# Side-chain swaps in a nanobody against DsrE

The target is the sulfur reduction protein DsrE from Pseudomonadota: MRLCLLINPTDHWQHAVKYAHQLAMATEDKHQLIGVFFYGTAANIITDSQEQSKWQSLAKTPLYICRTMMDDFKLSDESLEQAFTVIGMAPWIGLMEQADRIVEII

The starting nanobody, numbered sequentially along its chain: QVQLQESGGGLVQAGGSLRLSCATSTHTFRILYLAWFRQAPGKEREFVAVLPSLGGRVDYANSVKNRFTISRDNAKNTVYLQMNSLKPEDTAVYYCAAFVTVRLLNFSILDANWGQGTQVTVSS

In silico complex, binder last:
Amino acid sequence: MRLCLLINPTDHWQHAVKYAHQLAMATEDKHQLIGVFFYGTAANIITDSQEQSKWQSLAKTPLYICRTMMDDFKLSDESLEQAFTVIGMAPWIGLMEQADRIVEII
Amino acid sequence: QVQLQESGGGLVQAGGSLRLSCATSTHTFRILYLAWFRQAPGKEREFVAVLPSLGGRVDYANSVKNRFTISRDNAKNTVYLQMNSLKPEDTAVYYCAAFVTVRLLNFSILDANWGQGTQVTVSS
């Protein structure tokens, strides 16, 4: 089953991101994670090197940070680890169209 | 679930314009994204444009950027795709899509809902 994770926090972004990481670790070997998208305030992961390091253990999973949110929040990608890729909505919507399941984590 | 009805397709000469409409059946569901896709004969369906429902910027496929504009009229529950400077390679069936959240205990599932499509044919 091809799976997308959309991280779209409604409260503290750290809680949603930490829960999403646990879910990704639990499902990576059972399903094909075709993308994890850090949307809304979850884009702030770019400012948290400790959290980025946790996500690096997901060797097969594409990790995407929303370019639009980075621009809106005036975030820099200078400290972004190589495991993460900044993409726009266009490629992400394409991935969601291809997925068998899309899980939104709030 | 959400029902989507596209209209406004047709035959147009290259360089011309069309406006597609997508009426949604209701706004009782949480629609996160409204989008247009297209499928040319013998090709896979491809992304065209996206409009986030709760704010955020629209985005476009590179092939249509600066020629197509996605918008909506919340009073009419209708999404539009304004297509200008049309080219023969824009010939396709255009589909409206809504990505709708279904809330569960600790997370949500997004379901894609599709219209039946509307044909756009651009003659040279």
């Amino acid at each position: 089953m091809r799976l997308c994770l959309l991280i779209n926090p409604t409260d503290h972004w750290q809680h949603a991101v930490k829960y999403a990481h646990q879910l990704a670790m639990a499902t990576e070997d059972k399903h094909q994670l075709i993308g994890v998208f850090f949307y809304g305030t979850a884009a702030n992961i770019i400012t948290d090197s400790q959290e980025q390091s946790k996500w690096q253990s997901l060797a097969k999973t594409p990790l995407y940070i929303c370019r639009t949110m980075m621009d809106d929040f005036k975030l820099s990608d200078e400290s972004l680890e190589q495991a993460f890729t900044v993409i726009g909505m266009a490629p992400w919507i394409g991935l969601m169209e291809q997925a068998d399941r899309i899980v939104e984590i709030i | 679930q959400v029902q989507l009805q596209e209209s406004g397709g047709g035959l147009v000469q290259a360089g011309g314009s069309l406006r597609l409409s997508c009426a949604t059946s209701t706004h009782t569901f949480r629609i996160l994204y409204l989008a247009w896709f297209r499928q040319a004969p013998g090709k896979e369906r491809e992304f065209v444009a996206v409009l986030p429902s709760l704010g955020g910027r629209v985005d476009y496929a590179n092939s249509v950027k600066n020629r197509f504009t996605i918008s909506r009229d919340n009073a009419k529950n209708t999404v539009y795709l304004q297509m200008n400077s049309l080219k023969p390679e824009d010939t396709a069936v255009y589909y409206c899509a809504a990505f709708v959240t279904v809330r569960l205990l600790n997370f949500s599932i997004l379901d894609a809902n599709w219209g039946q499509g509307t044909q756009v044919t651009v003659s040279s």

All structures and binding outcomes here are computed, and none has been tested experimentally.

## 1. D59L, F99I and S108L

Problem: Do D59L, F99I and S108L together reduce predicted binding?

Solution: Yes, sharply. In the parent sequence, binder Asp59 hydrogen-bonds to the backbone of target Met89 and Ala90, Phe99 lies against target Ile93, Met96 and Ile102, and Ser108 pairs backbones with target Glu104. The mutant has no reliable placement, and no single swap can be blamed yet.

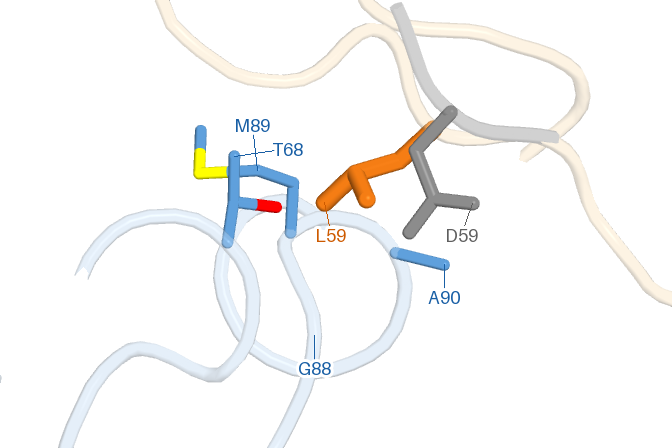
D59L, overlaid on the parent's pose near target Met89 and Ala90, with the old side chain gray, the new orange and target residues blue. Only one of the repeated predictions is pictured each time, with dashes for its possible hydrogen bonds; the text goes by what most predictions agree on, which may be fewer bonds.

## 2. Y33S

Problem: Does Y33S lower the binder's predicted affinity?

Solution: Yes, greatly. Tyr33 in CDR1 rests on target Met89, Ile93 and Met96. Serine is probably too small to cover this hydrophobic patch, and the modelled binding mode becomes uncertain.

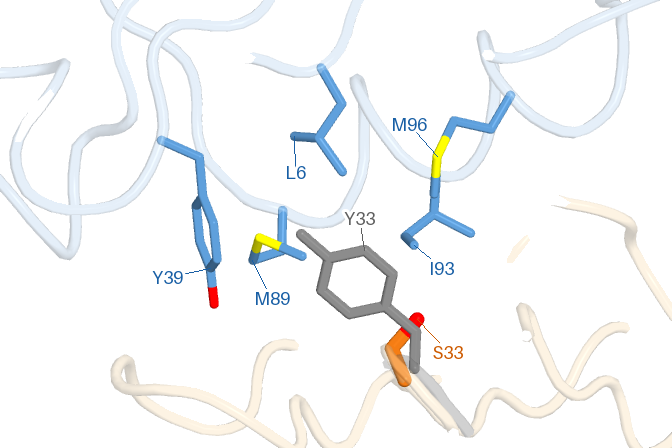
Y33S beside target Met89, Ile93 and Met96.

## 3. L110T

Problem: What affinity change is expected for L110T?

Solution: A large decrease. Leu110 in CDR3 pairs backbones with target Ile102 and leans on it and Glu104. The mutant cannot be placed confidently, suggesting that short, polar threonine supports this strand pairing poorly.

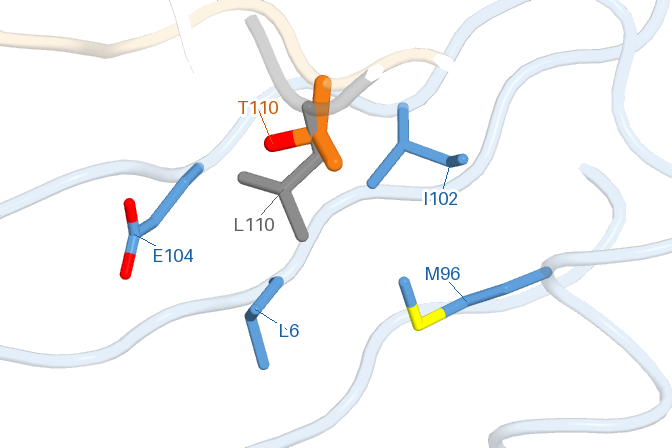
L110T beside target Ile102 and Glu104.

## 4. L32Y

Problem: What happens to predicted binding with L32Y?

Solution: It goes down. Leu32 in CDR1 only grazes target Leu6, Asn8 and Glu104. Tyrosine hydrogen-bonds to Asn8 and Glu104, but binder Arg30 loses its salt bridge to Glu104 and binder Phe99 leaves target Ile93. The new bonds apparently cost more than they bring.

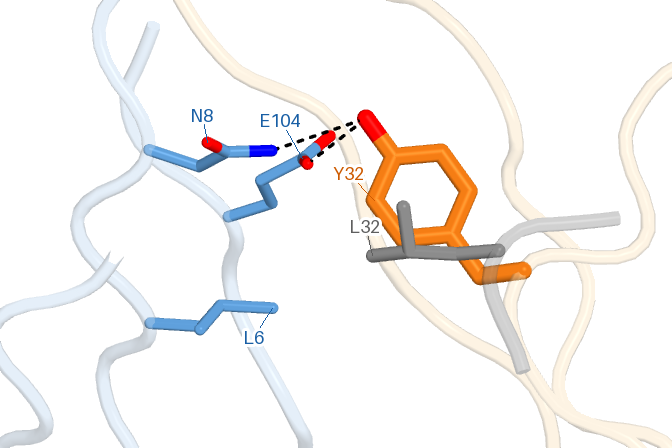
L32Y beside target Leu6, Asn8 and Glu104.

## 5. D59L

Problem: With D59L alone, would predicted binding be weaker than that of the parent sequence, or stronger?

Solution: Much weaker, by prediction, with no dependable pose. Leucine's side chain cannot make the hydrogen bonds that Asp59 in CDR2 forms with the backbone of target Met89 and Ala90. This swap alone could account for the first mutant's result.

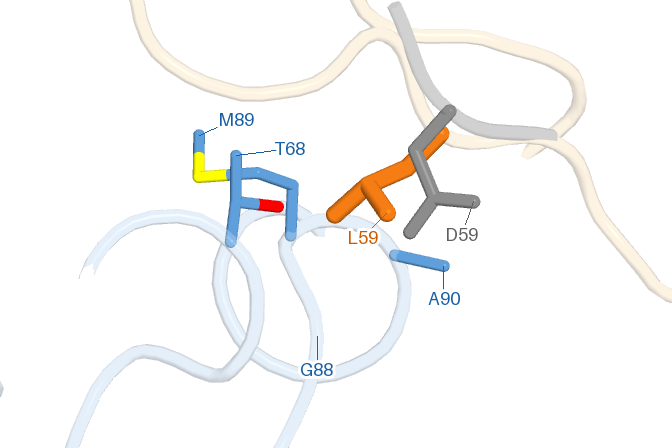
D59L, overlaid on the parent's pose near target Met89 and Ala90.

## 6. N106D, I109L and L110Y

Problem: Do N106D, I109L and L110Y make a stronger predicted partner?

Solution: No, a far weaker one, with no settled placement. In the parent's CDR3, Asn106 brushes target Tyr19, Ile109 contacts target Arg101 and Val103, and Leu110 pairs with target Ile102. Disturbing that pairing is a plausible but unisolated cause.

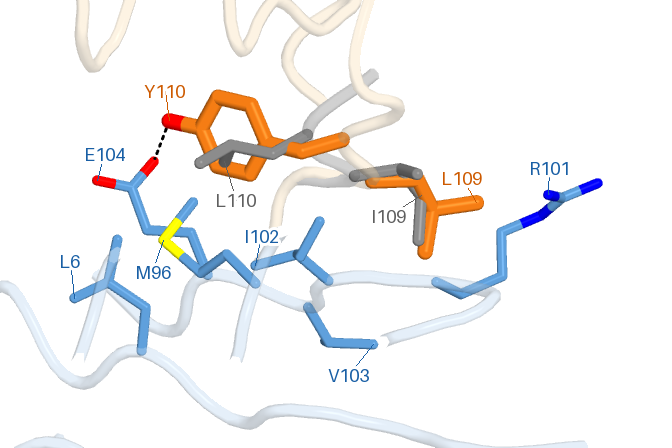
L110Y and I109L beside target Arg101, Ile102 and Val103.

## 7. D59G

Problem: Does D59G reduce predicted binding?

Solution: Yes, though less than D59L does. Glycine makes no lasting target contact, giving up the bonds to target Met89 and Ala90. Leucine may fare worse because it also crowds this polar spot.

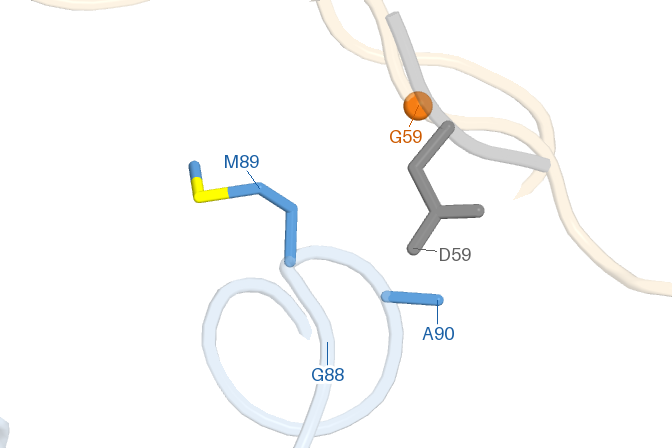
D59G beside target Met89 and Ala90.

## 8. S108R

Problem: Does S108R lower predicted affinity?

Solution: No, it stays about level. Arginine keeps serine's backbone bond to target Glu104 and adds a salt bridge to it, while binder Arg103 loses touch with target Ile106. Gain and loss may cancel, and the swap is not kept.

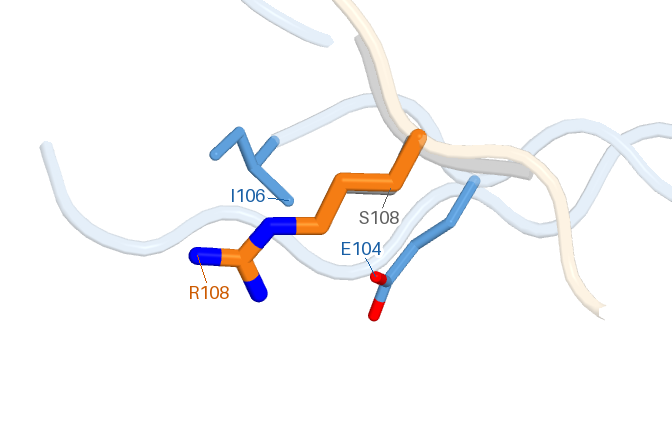
S108R beside target Glu104 and Ile106.

## 9. N106Y

Problem: What affinity change is expected for N106Y?

Solution: A decrease. Both asparagine and tyrosine only skim target Tyr19, so the contacts do not explain it.

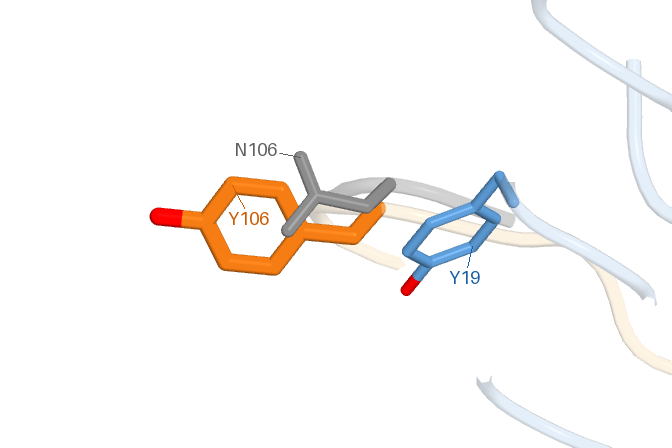
N106Y beside target Tyr19.

## 10. V50I, D59Q and F107N

Problem: What happens to predicted binding with V50I, D59Q and F107N?

Solution: It falls steeply, and no trustworthy pose remains. Binder Val50 normally meets target Ile93, and Phe107 meets target Val103. Replacing Asp59, with its backbone-directed bonds, is suspect given the earlier mutants, but any of these swaps could contribute.

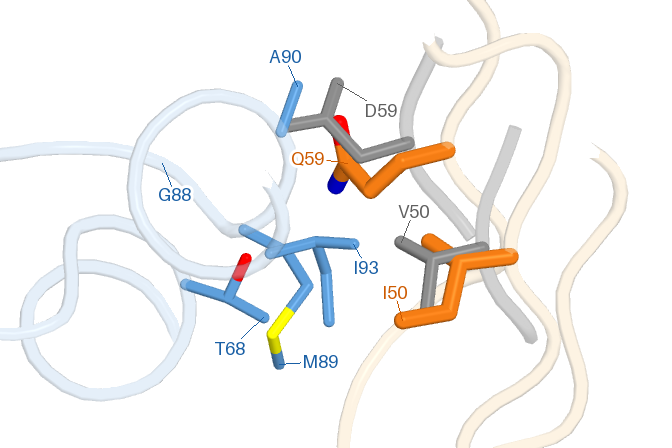
D59Q and V50I beside target Met89, Ala90 and Ile93.

## 11. S108L

Problem: With S108L alone, would predicted binding be weaker than that of the parent sequence, or stronger?

Solution: Stronger, most likely. Leucine keeps the backbone bond to target Glu104 and takes over contact with target Ile106 from binder Arg103. Binder Thr101 gains a hydrogen bond to Glu104, while Phe107 reaches target Leu23 and Leu110 reaches target Met96. A hydrophobic side chain seems to seat CDR3 better than serine or arginine. This mutant becomes the parent sequence.

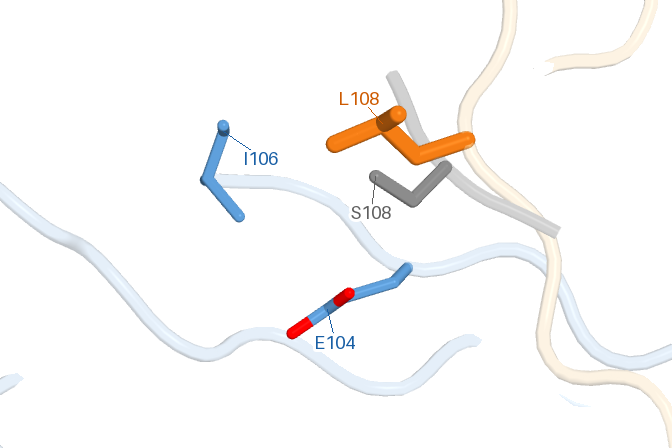
S108L beside target Glu104 and Ile106.

## 12. L32A

Problem: Does L32A make a stronger predicted partner?

Solution: No, a weaker one. Alanine gives up leucine's faint contacts with target Leu6, Asn8 and Glu104, and binder Thr101 loses its bond to Glu104. Since tyrosine also hurts, leucine may be the size that holds neighbouring residues in place.

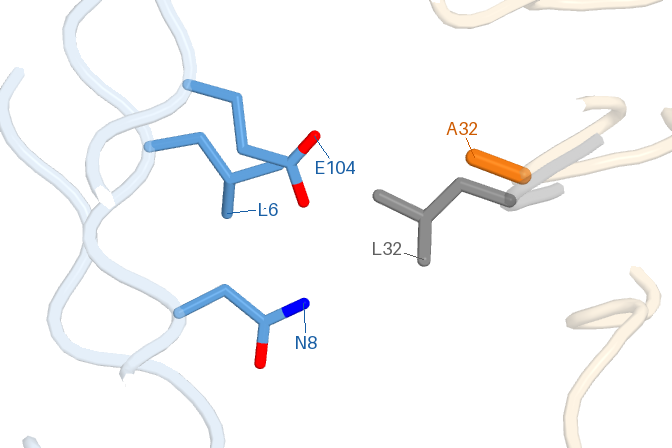
L32A beside target Leu6, Asn8 and Glu104.

## 13. L32I, F99T and L110V

Problem: Do L32I, F99T and L110V reduce predicted binding?

Solution: Yes, severely, leaving the pose unresolved. Leu32 contacts the target only lightly, but binder Phe99 and Leu110 both cover target Met96 and Ile102, and Leu110 also reaches target Leu6. Shrinking both probably underfills this surface, although the swaps' effects cannot be separated.

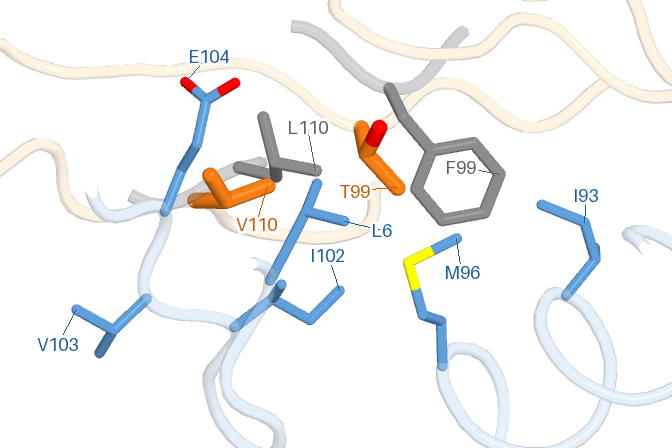
L110V and F99T beside target Leu6, Met96 and Ile102.

## 14. L32F, D59N and F99L

Problem: Do L32F, D59N and F99L lower predicted affinity?

Solution: Yes, greatly. Phe32 settles against target Leu6 and Tyr39, but Asn59 touches target Met89 without aspartate's hydrogen bonds, and Leu99 keeps target Met96 but loses Ile102. Binder Tyr33, Arg57 and Leu110 also slip off target Met89, Thr68 and Met96, respectively. The losses seem to outweigh the gain.

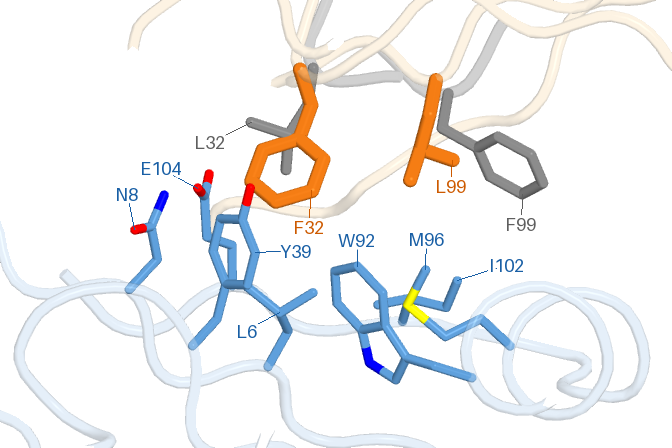
L32F and F99L beside target Leu6, Tyr39, Met96 and Ile102.

## 15. A112I

Problem: What affinity change is expected for A112I?

Solution: An increase. Ala112 in CDR3 makes no consistent target contact, whereas isoleucine reaches target Ile102. That hydrophobic contact apparently outweighs binder Leu110 leaving target Met96. The swap joins S108L in the parent sequence.

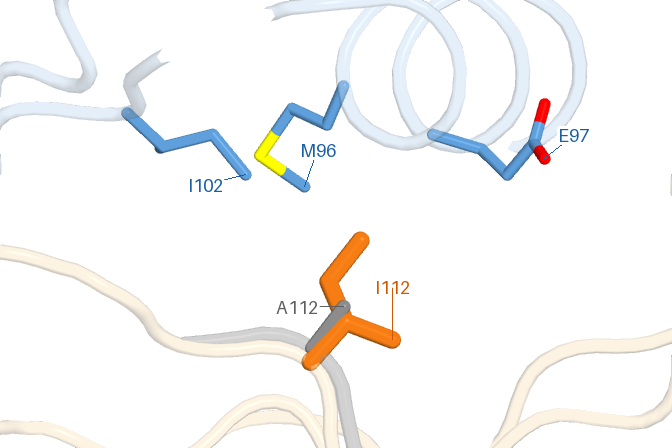
A112I beside target Met96, Glu97 and Ile102.

## 16. Y33F, G55N and T101R

Problem: What happens to predicted binding with Y33F, G55N and T101R?

Solution: It goes up, and all three swaps enter the parent sequence. Phe33 keeps tyrosine's contacts with target Tyr39, Met89, Ile93 and Met96 and adds Leu6. Asn55 in CDR2 touches target Met69 and hydrogen-bonds to Asp72, where glycine held nothing. Binder Arg101 replaces threonine's hydrogen bond to target Glu104 with a salt bridge.

Binder Pro52 also gains target Met89, and Leu54 gains target Tyr39 and Met69, while binder Arg30 and Arg57 lose salt bridges to target Glu104 and Asp71, respectively. Broader coverage may explain the improvement, but no single swap can take the credit.

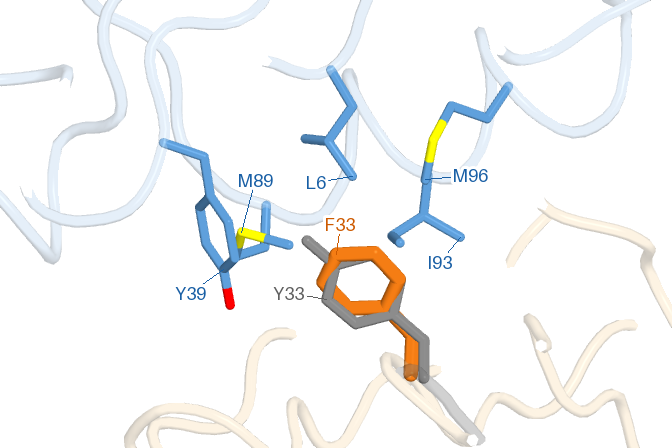
Y33F beside target Leu6, Tyr39, Met89, Ile93 and Met96.

## 17. R57V

Problem: With R57V, would predicted binding be weaker than that of the parent sequence, or stronger?

Solution: Probably neither. Valine keeps this CDR2 position's contact with target Thr68 but drops the salt bridge to target Asp72. That bridge seems dispensable, perhaps because binder Asn55 also engages Asp72. The parent keeps Arg57.

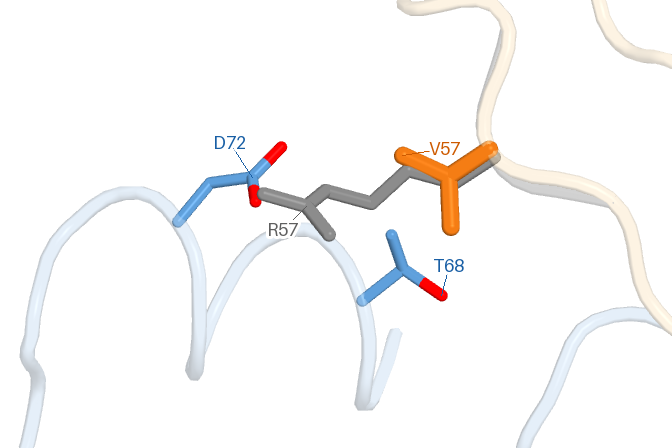
R57V beside target Thr68 and Asp72.

## 18. L32F, L54P and R57H

Problem: Do L32F, L54P and R57H make a stronger predicted partner?

Solution: No, a weaker one. Phe32 meets target Leu6 and Tyr39, His57 keeps target Thr68 and hydrogen-bonds to Asp72 in place of the salt bridge, and binder Arg101 nestles against target Glu104. However, Pro54 abandons target Tyr39 and Met69, binder Phe33 loses Tyr39, and binder Pro52 loses target Met89. Lost hydrophobic coverage is a likely cause, though no swap is isolated.

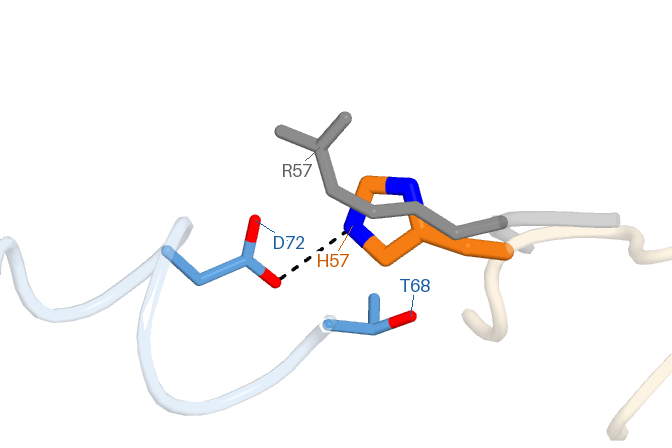
R57H beside target Thr68 and Asp72.

## What DsrE wants from a binder

The best design carries Y33F, G55N, T101R, S108L and A112I, with a confidently modelled interface and far better predicted binding than the start: QVQLQESGGGLVQAGGSLRLSCATSTHTFRILFLAWFRQAPGKEREFVAVLPSLNGRVDYANSVKNRFTISRDNAKNTVYLQMNSLKPEDTAVYYCAAFVRVRLLNFLILDINWGQGTQVTVSS

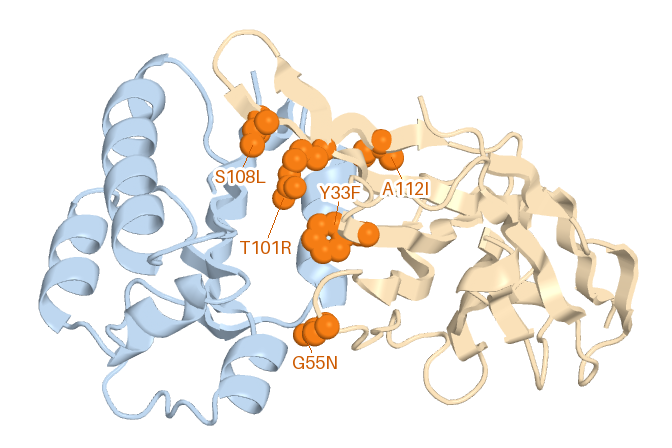
The whole complex, with the target pale blue, the binder pale orange and side chains that differ from the start as orange spheres.

The predictions favor hydrophobic cover over target Met89, Ile93 and Met96. An aromatic ring at binder position 33 supplies it, together with Phe99 and Val50, while framework Phe37 and Phe47 also meet target Ile93. Along the target strand holding Ile102 and Glu104, they favor backbone pairing backed by sizeable aliphatic side chains: binder Leu108, Leu110 and Ile112.

The key polar anchor appears to be binder Asp59, bonded to the backbone of target Met89 and Ala90. Binder Asn55 and Arg101 suit target Asp72 and Glu104, though their separate value is untested.

The predictions argue against replacing Asp59, putting small polar residues at binder positions 33 or 110, resizing Leu32, or placing tyrosine at binder position 106. Mutants that change Phe99 also fare badly, but always alongside other swaps. A salt bridge alone is no assurance of better predicted binding: adding one at binder position 108 or removing one at 57 changes little.